The surface this binder covers on its target, a DUF1934 domain-containing protein from Effusibacillus, is built from beta strands and the loops that join them. Leucine, methionine and phenylalanine side chains lie among histidines, threonines and acidic residues. The binder is a 67-residue miniprotein of three helices. All structures and changes in binding described here come from computation, and none has been measured.

Target sequence: MEKIPAKIRIHTRQTLEDGTTHTFTSSHSGFLYQKQTALYLIYQEQGQDESDRIQTTWKLETAQASLIRQGATELRAFFKKGAGDSTTLVTPHGHLPVQFETFRLEQNLSPEGGQLRIGYIMDMAGSVSRMEVEMHVNTDI

Starting binder sequence: MKIDYYEFLEKVKNADEKTKEELLKIFEEELEKIFEEGTKALFGGNKKAAKELEKRVFKKFEEKVNQ

Computed backbone of the complex, before any changes:
């Protein structure tokens, strides 16, 4: 069992119901870890102080992916092309219902790095947006 | 304050008009805190994208209250 250091760059495009588009990028340091048929990607996001740390875990398989975010904000999500998932965004200030409908899942990550592309419709407490996420993972660090 | 979305929606819908206005202000304030905290987790730190979605969530909540 071997954790492989990685650099993660994430590009996200959010398109709202009226066509308004937001694009954002984030970068993280973390690890890739292969176990049986699943590839795990684990990283921590920087908060304003040490108590605001959020750990993200992706469990990646050939045709499906699971996401767990843990910390001050918690979220669990499941992605599989053609599938929906209902979950909850949990924060110290409240809980919001969230639903996902996945229209794209392209898993091209290996222990040597690569790319993950996910497209989904997100319904957060009745507000709907189209999310397109592209993750690049580099192990040449 | 900690808000559960569906529980609070029912509370606001069943309130008289004065109380309804007060509860809507509370929801708006707590929703702002939820999205400030969620900016790191959901929007890669993009405060503008988080604020835009926050406003739409609040507007949708108001619409459901008046159904």

In the starting model, the binder's N-terminal segment pairs with the backbone of target His93 and His95. Helix 2 runs past target Leu96, Met124 and Leu89 toward Phe24, and helix 3 covers target His22, Leu16 and the turn around Gly126. Replacements always refer to the binder. Each variant is made from, and compared with, the current lead, which at first is the starting design.

In the variant with p.Phe35Lys and p.Phe43Met, predicted recognition of the target is much poorer. Phe35 rests on target Leu96 and Met124, whereas the lysine finds no stable partner. Met43 trades target Phe24 for Gln14. Putting a charge in place of a ring that covers nonpolar side chains is plausibly costly, although either replacement could contribute.

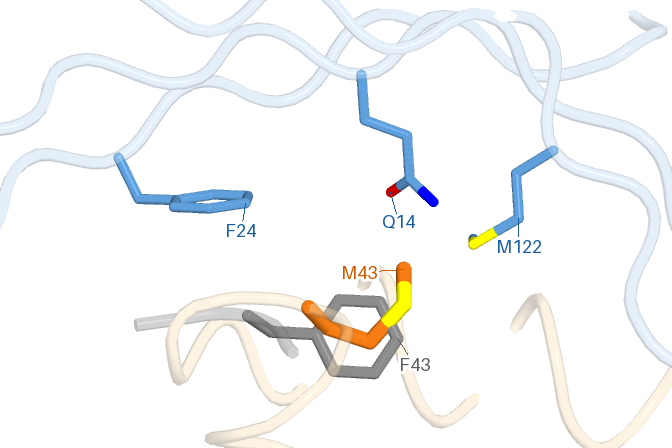
The p.Phe43Met site with target Gln14, Phe24 and Met122; in close-ups the old side chain is gray, the new one orange and target residues blue. Each close-up shows one of several predicted models, with close polar atoms joined by dashes; the description keeps to bonds found in a majority of the models.

With p.Tyr5Asn and p.Ala41Leu, the binder is predicted to underperform the current lead by a wide margin. Tyr5 lies against target Leu96, Pro97 and Ala125 and forms a backbone hydrogen bond with His95; asparagine maintains none of this. Leu41 reaches additional target residues, including Ile54 and Leu75, but the binder shifts position. Losing the broad aromatic face of Tyr5 may outweigh the added contact.

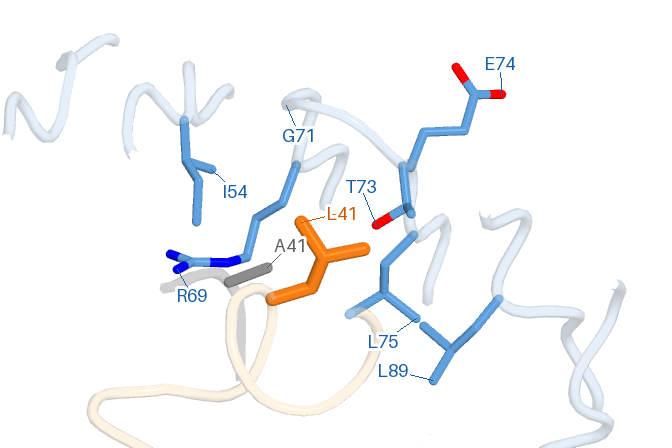
The p.Ala41Leu site with target Ile54, Arg69, Thr73 and Leu75.

The binder with p.Tyr5Gln and p.Lys40His is a far weaker predicted hit than the current lead. Gln5 only grazes target Ala125, and backbone pairing with the target passes from binder Ile3 to Met1. His40 gives up the salt bridge to target Asp52 for a hydrogen bond to the Gln46 backbone. Again, an amide seems a poor substitute for the tyrosine ring, though its effect is not isolated.

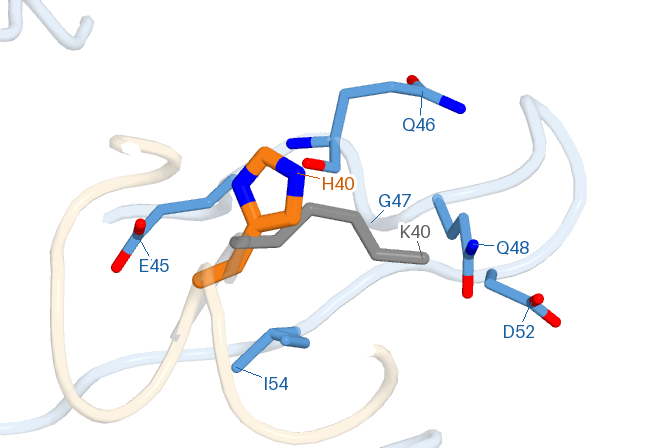
The p.Lys40His site with target Gln46, Gly47, Asp52 and Ile54.

In binding terms, the variant with p.Ala49Lys and p.Arg56His is predicted to be impaired. Lys49 still touches target His22 and Phe24, but brings length and charge to a spot that held only a methyl group. His56 stays on target Leu16 while losing the arginine's links to Asp18 and Ser127. Those lost links need not be the cause, since the lysine may itself fit poorly.

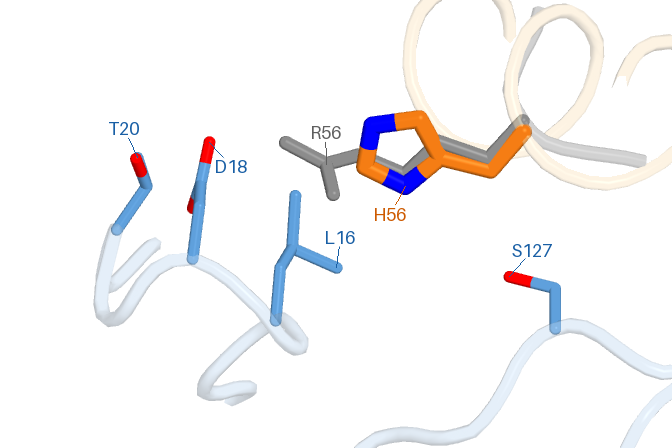
The p.Arg56His site with target Leu16, Asp18 and Ser127.

As far as binding goes, p.Ile3Phe together with p.Glu52Leu is computed to be detrimental. Phe3 keeps the backbone hydrogen bond to target His95 but loses that to His93. Leu52 retains target Leu16 and adds His22, while binder Ala49 loses touch with that histidine. The extra nonpolar contact brings no net benefit, and the two effects cannot be separated.

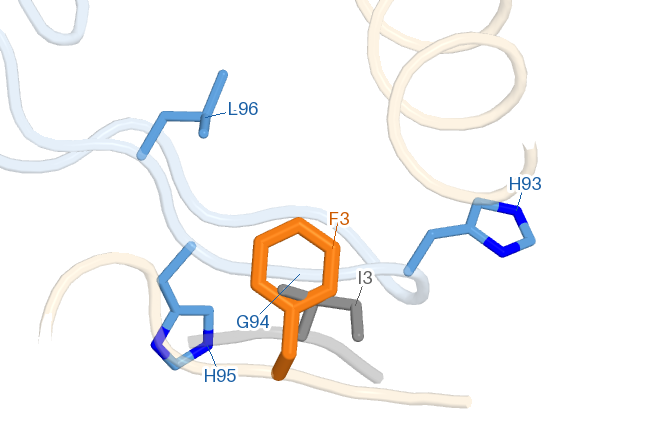
The p.Ile3Phe site with target His93, Gly94, His95 and Leu96.

In the presence of p.Ala41Glu and p.Phe43Tyr, modelled binding appears diminished. Glu41 adds a hydrogen bond to target Thr73 and contact with Ile54, and Tyr43 stays on target Phe24. However, neighboring binder Leu42 leaves target Leu89. The larger, more polar side chains may unsettle this end of helix 2.

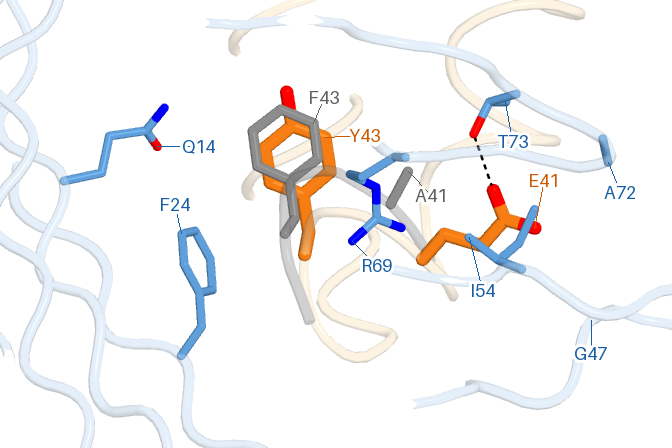
The p.Ala41Glu and p.Phe43Tyr sites with target Phe24, Ile54, Arg69 and Thr73.

In the variant with p.Lys2His and p.Ala49Gln, recognition is predicted to be poorer. His2 adds target Gly94 to its contacts with His93 and His95. Gln49 extends to target Gln14, while binder Phe43 loses target Phe24. Together with the earlier lysine, this suggests limited room at position 49, although neither substitution is tested alone.

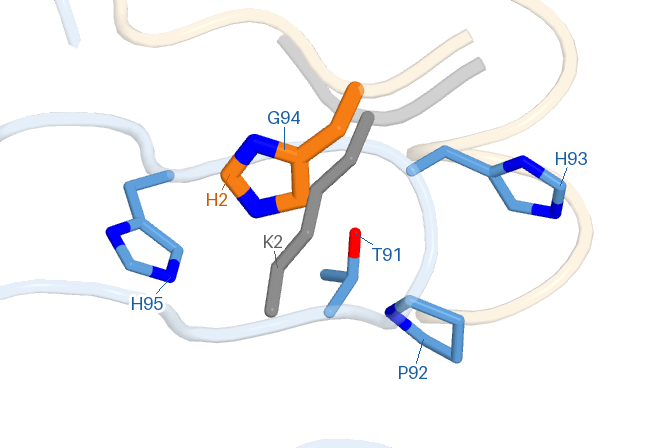
The p.Lys2His site with target His93, Gly94 and His95.

With p.Glu52Asp alone, the binder is predicted to outperform the current lead. The glutamate leans against target Leu16; the aspartate, one methylene shorter, hydrogen-bonds to target His22 instead. The shorter chain probably presents its carboxylate to the imidazole with less flexibility to give up. The gain comes even though binder Lys40 loses its salt bridge to the target's own Asp52. This variant becomes the current lead.

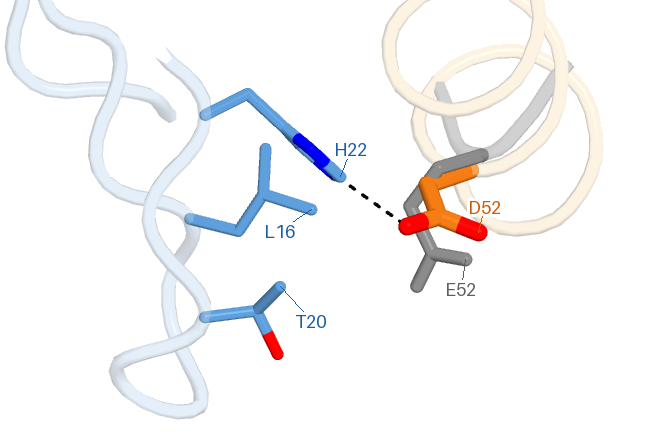
The p.Glu52Asp site with target Leu16, Thr20 and His22.

The binder with p.Glu30Asp is a comparable predicted hit to the current lead. Either acid only brushes target His93, so chain length probably matters little here. Binder Ile3 loses its backbone pairing while Met1 takes up the bond to target His93, suggesting some latitude at the N-terminus. The replacement is not kept.

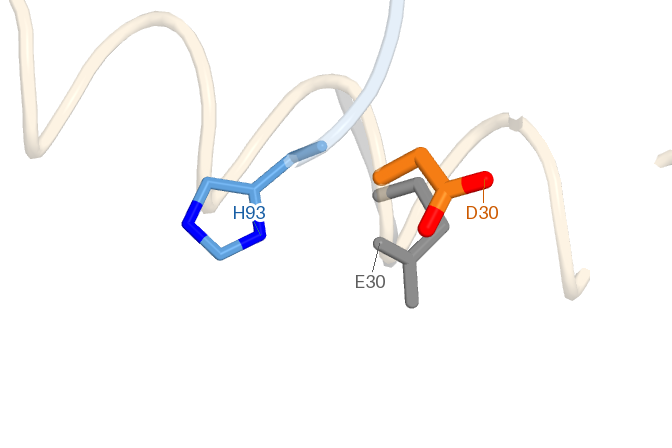
The p.Glu30Asp site with target His93.

For binding, the variant with p.Leu42Val and p.Asp52Glu is predicted to be severely impaired. Val42 retains target Leu89 but exchanges Arg69 and Thr73 for Met122 and Met124, and binder Phe43 loses target Phe24. The restored glutamate also hydrogen-bonds to target His22, so that bond alone does not account for the advantage of aspartate. Undoing the earlier gain probably contributes, and the shorter, beta-branched valine may add to the loss.

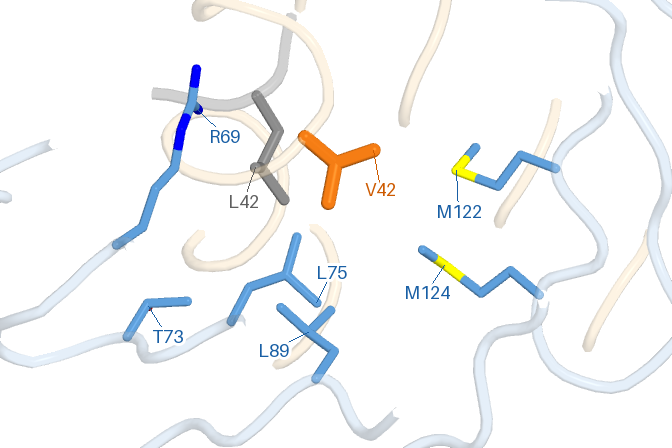
The p.Leu42Val site with target Arg69, Thr73, Leu89, Met122 and Met124.

Where binding is concerned, p.Leu31Phe is computed to be strongly detrimental. Both side chains touch target Leu96, yet farther along the helix binder Leu42 loses target Thr73 and Leu89. The local contacts do not explain so large an effect. One possibility is that the bulkier ring alters how helix 2 sits on the target.

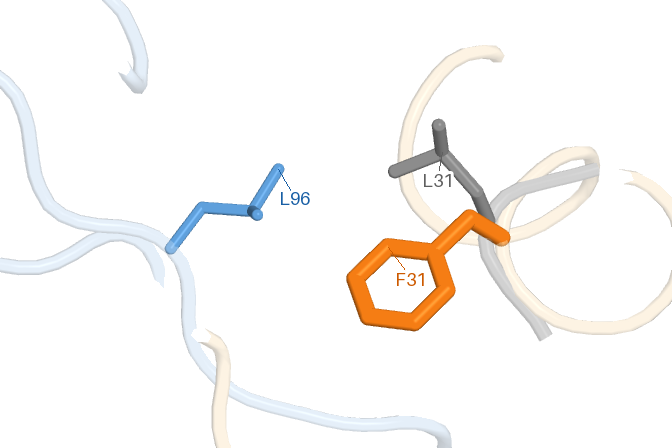
The p.Leu31Phe site with target Leu96.

In the presence of p.Glu30Leu and p.Ile34Glu, predicted binding appears greatly diminished. Position 30 remains marginal to target His93. Ile34 fits against target His93, Gly94 and Leu96, whereas glutamate keeps only Leu96 of these and adds Thr91. A carboxylate beside that leucine is the likelier cause, because charged groups are costly to remove from water.

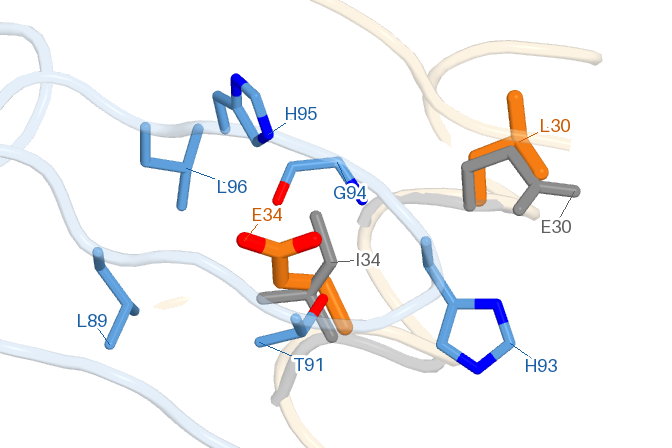
The p.Ile34Glu and p.Glu30Leu sites with target Thr91, His93, Gly94 and Leu96.

In the variant with p.Ala41Gln and p.Asp52Met, modelled recognition is much poorer. Gln41 reaches target Ile54 and hydrogen-bonds with Arg69 and Thr73, where the alanine makes only slight contact. Met52 spreads over target Leu16, Thr20 and His22 without the aspartate's hydrogen bond, and binder Phe43 loses target Phe24. Both positions may suit short side chains better than ones that touch more.

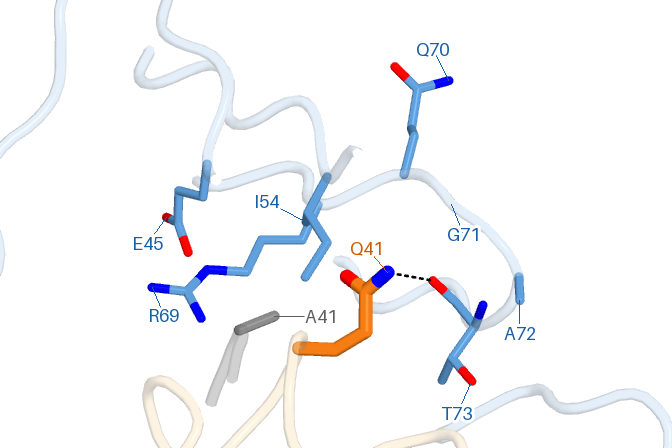
The p.Ala41Gln site with target Ile54, Arg69 and Thr73.

With p.Arg56Gln, the binder is predicted to perform like the current lead. The arginine's salt bridges to target Glu17 and Asp18 disappear, but glutamine keeps Leu16 and hydrogen-bonds to Ser127. Binder Lys60 now pairs with target Glu17, which may compensate. The current lead keeps its arginine.

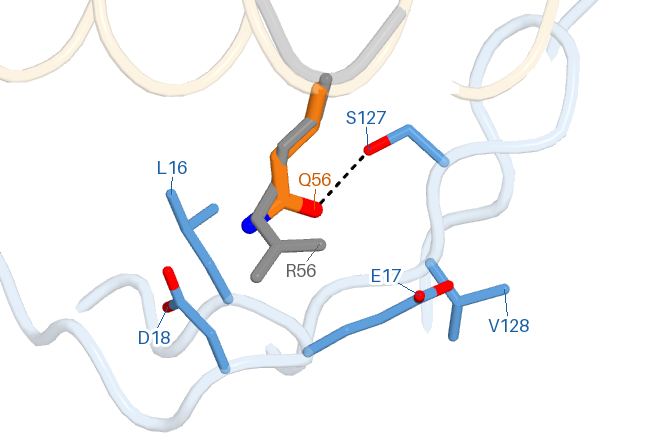
The p.Arg56Gln site with target Leu16, Glu17, Asp18 and Ser127.

The binder with p.Gly38Ala and p.Lys40Pro is a stronger predicted hit than the current lead. Ala38 lightly touches target Thr73 and Leu89, and Pro40 settles against target Gly47, which the lysine only skims. Binder Glu37 gains contacts with target Ala72, Thr73 and Thr91. Alanine and proline both restrict the backbone more than the residues they replace, so they may hold this end of helix 2 in a suitable shape. Their separate contributions are unknown, and both pass into the new current lead.

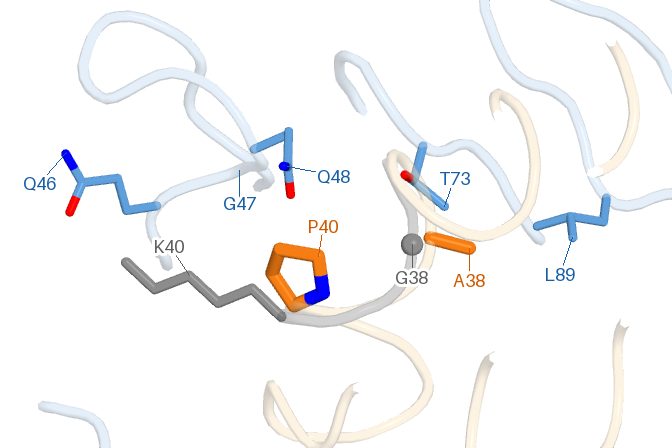
The p.Lys40Pro and p.Gly38Ala sites with target Gly47, Thr73 and Leu89.

In binding terms, the p.Arg56Ser variant is predicted to be essentially unchanged. Serine hydrogen-bonds to target Ser127 but gives up Leu16 and the salt bridges to Glu17 and Asp18. Binder Lys60 again engages target Glu17. Neither length nor charge seems necessary at position 56, which casts more suspicion on Lys49 in the earlier His56 variant. Serine is not carried forward.

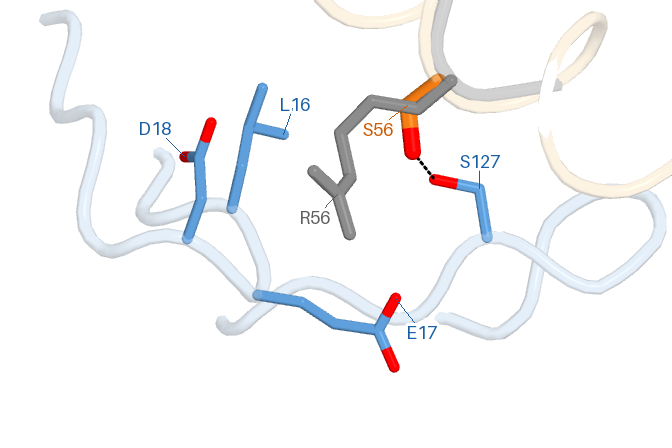
The p.Arg56Ser site with target Leu16, Glu17, Asp18 and Ser127.

As far as binding goes, p.Ile34Asn together with p.Phe35Tyr is expected to be highly detrimental. Asn34 forms hydrogen bonds to target Thr91 and the Gly94 backbone but abandons Leu96. Tyr35 keeps target Leu96 and Met124 while bringing a hydroxyl to this nonpolar patch. As with the other variants at these positions, added polarity seems to cost more than it returns.

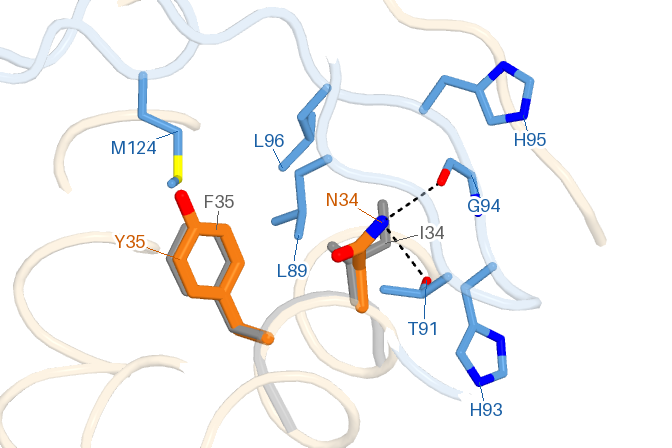
The p.Ile34Asn and p.Phe35Tyr sites with target Thr91, Gly94, Leu96 and Met124.

In the presence of p.Glu36Arg and p.Glu37Val, predicted binding appears largely unaffected. Arg36 lies against target Gln48. Val37 removes a negative charge near target Asp52, preserves contact with Thr91 and the backbone hydrogen bond to Thr73, and exchanges Ala72 and Pro92 for His93. These changes may be small or may cancel, and neither replacement is kept.

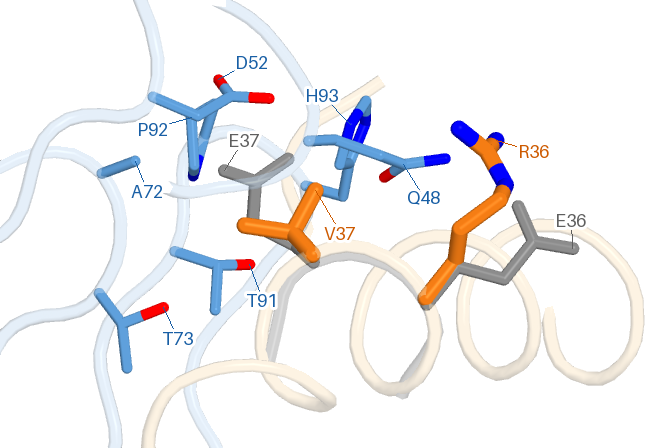
The p.Glu37Val and p.Glu36Arg sites with target Gln48, Asp52, Thr73, Thr91 and His93.

The best design overall carries p.Glu52Asp, p.Gly38Ala and p.Lys40Pro. It is predicted to bind far better than the starting design, and its interface is modelled with confidence.

Final binder sequence: MKIDYYEFLEKVKNADEKTKEELLKIFEEELEKIFEEATPALFGGNKKAAKDLEKRVFKKFEEKVNQ

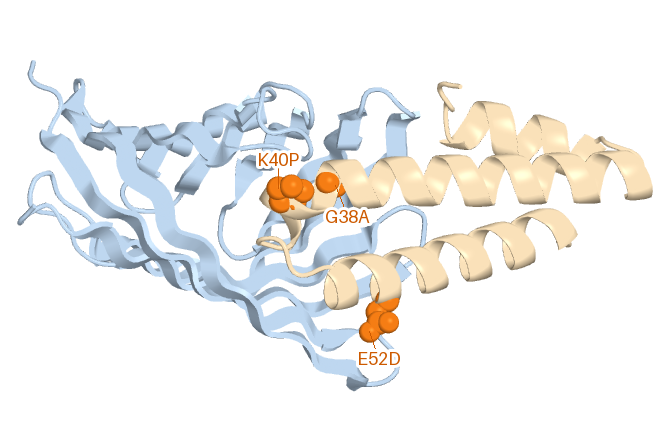
The final complex, with the target pale blue, the binder pale orange and the side chains that differ from the start as orange spheres.

For this target, the predictions favor nonpolar cover around Leu96, Pro97 and Met124, supplied by binder Tyr5, Leu31, Ile34 and Phe35, next to backbone pairing with the target's His93 to His95 segment. They favor keeping binder Leu42 at target Leu89 and Phe43 at target Phe24, a short aspartate at binder position 52 facing target His22, and Ala38 with Pro40 in helix 2. Small side chains seem preferable at binder positions 41 and 49, although the evidence comes only from paired replacements. Binder position 56 accepts arginine, glutamine or serine, position 30 accepts either acid, and positions 36 and 37 tolerate a joint change.

The predictions argue against amides in place of Tyr5, phenylalanine in place of Leu31, and charged or polar groups at binder positions 34 and 35. They also discourage enlarging a side chain merely to reach more of the target, since well-placed, compact residues generally fare better in these models.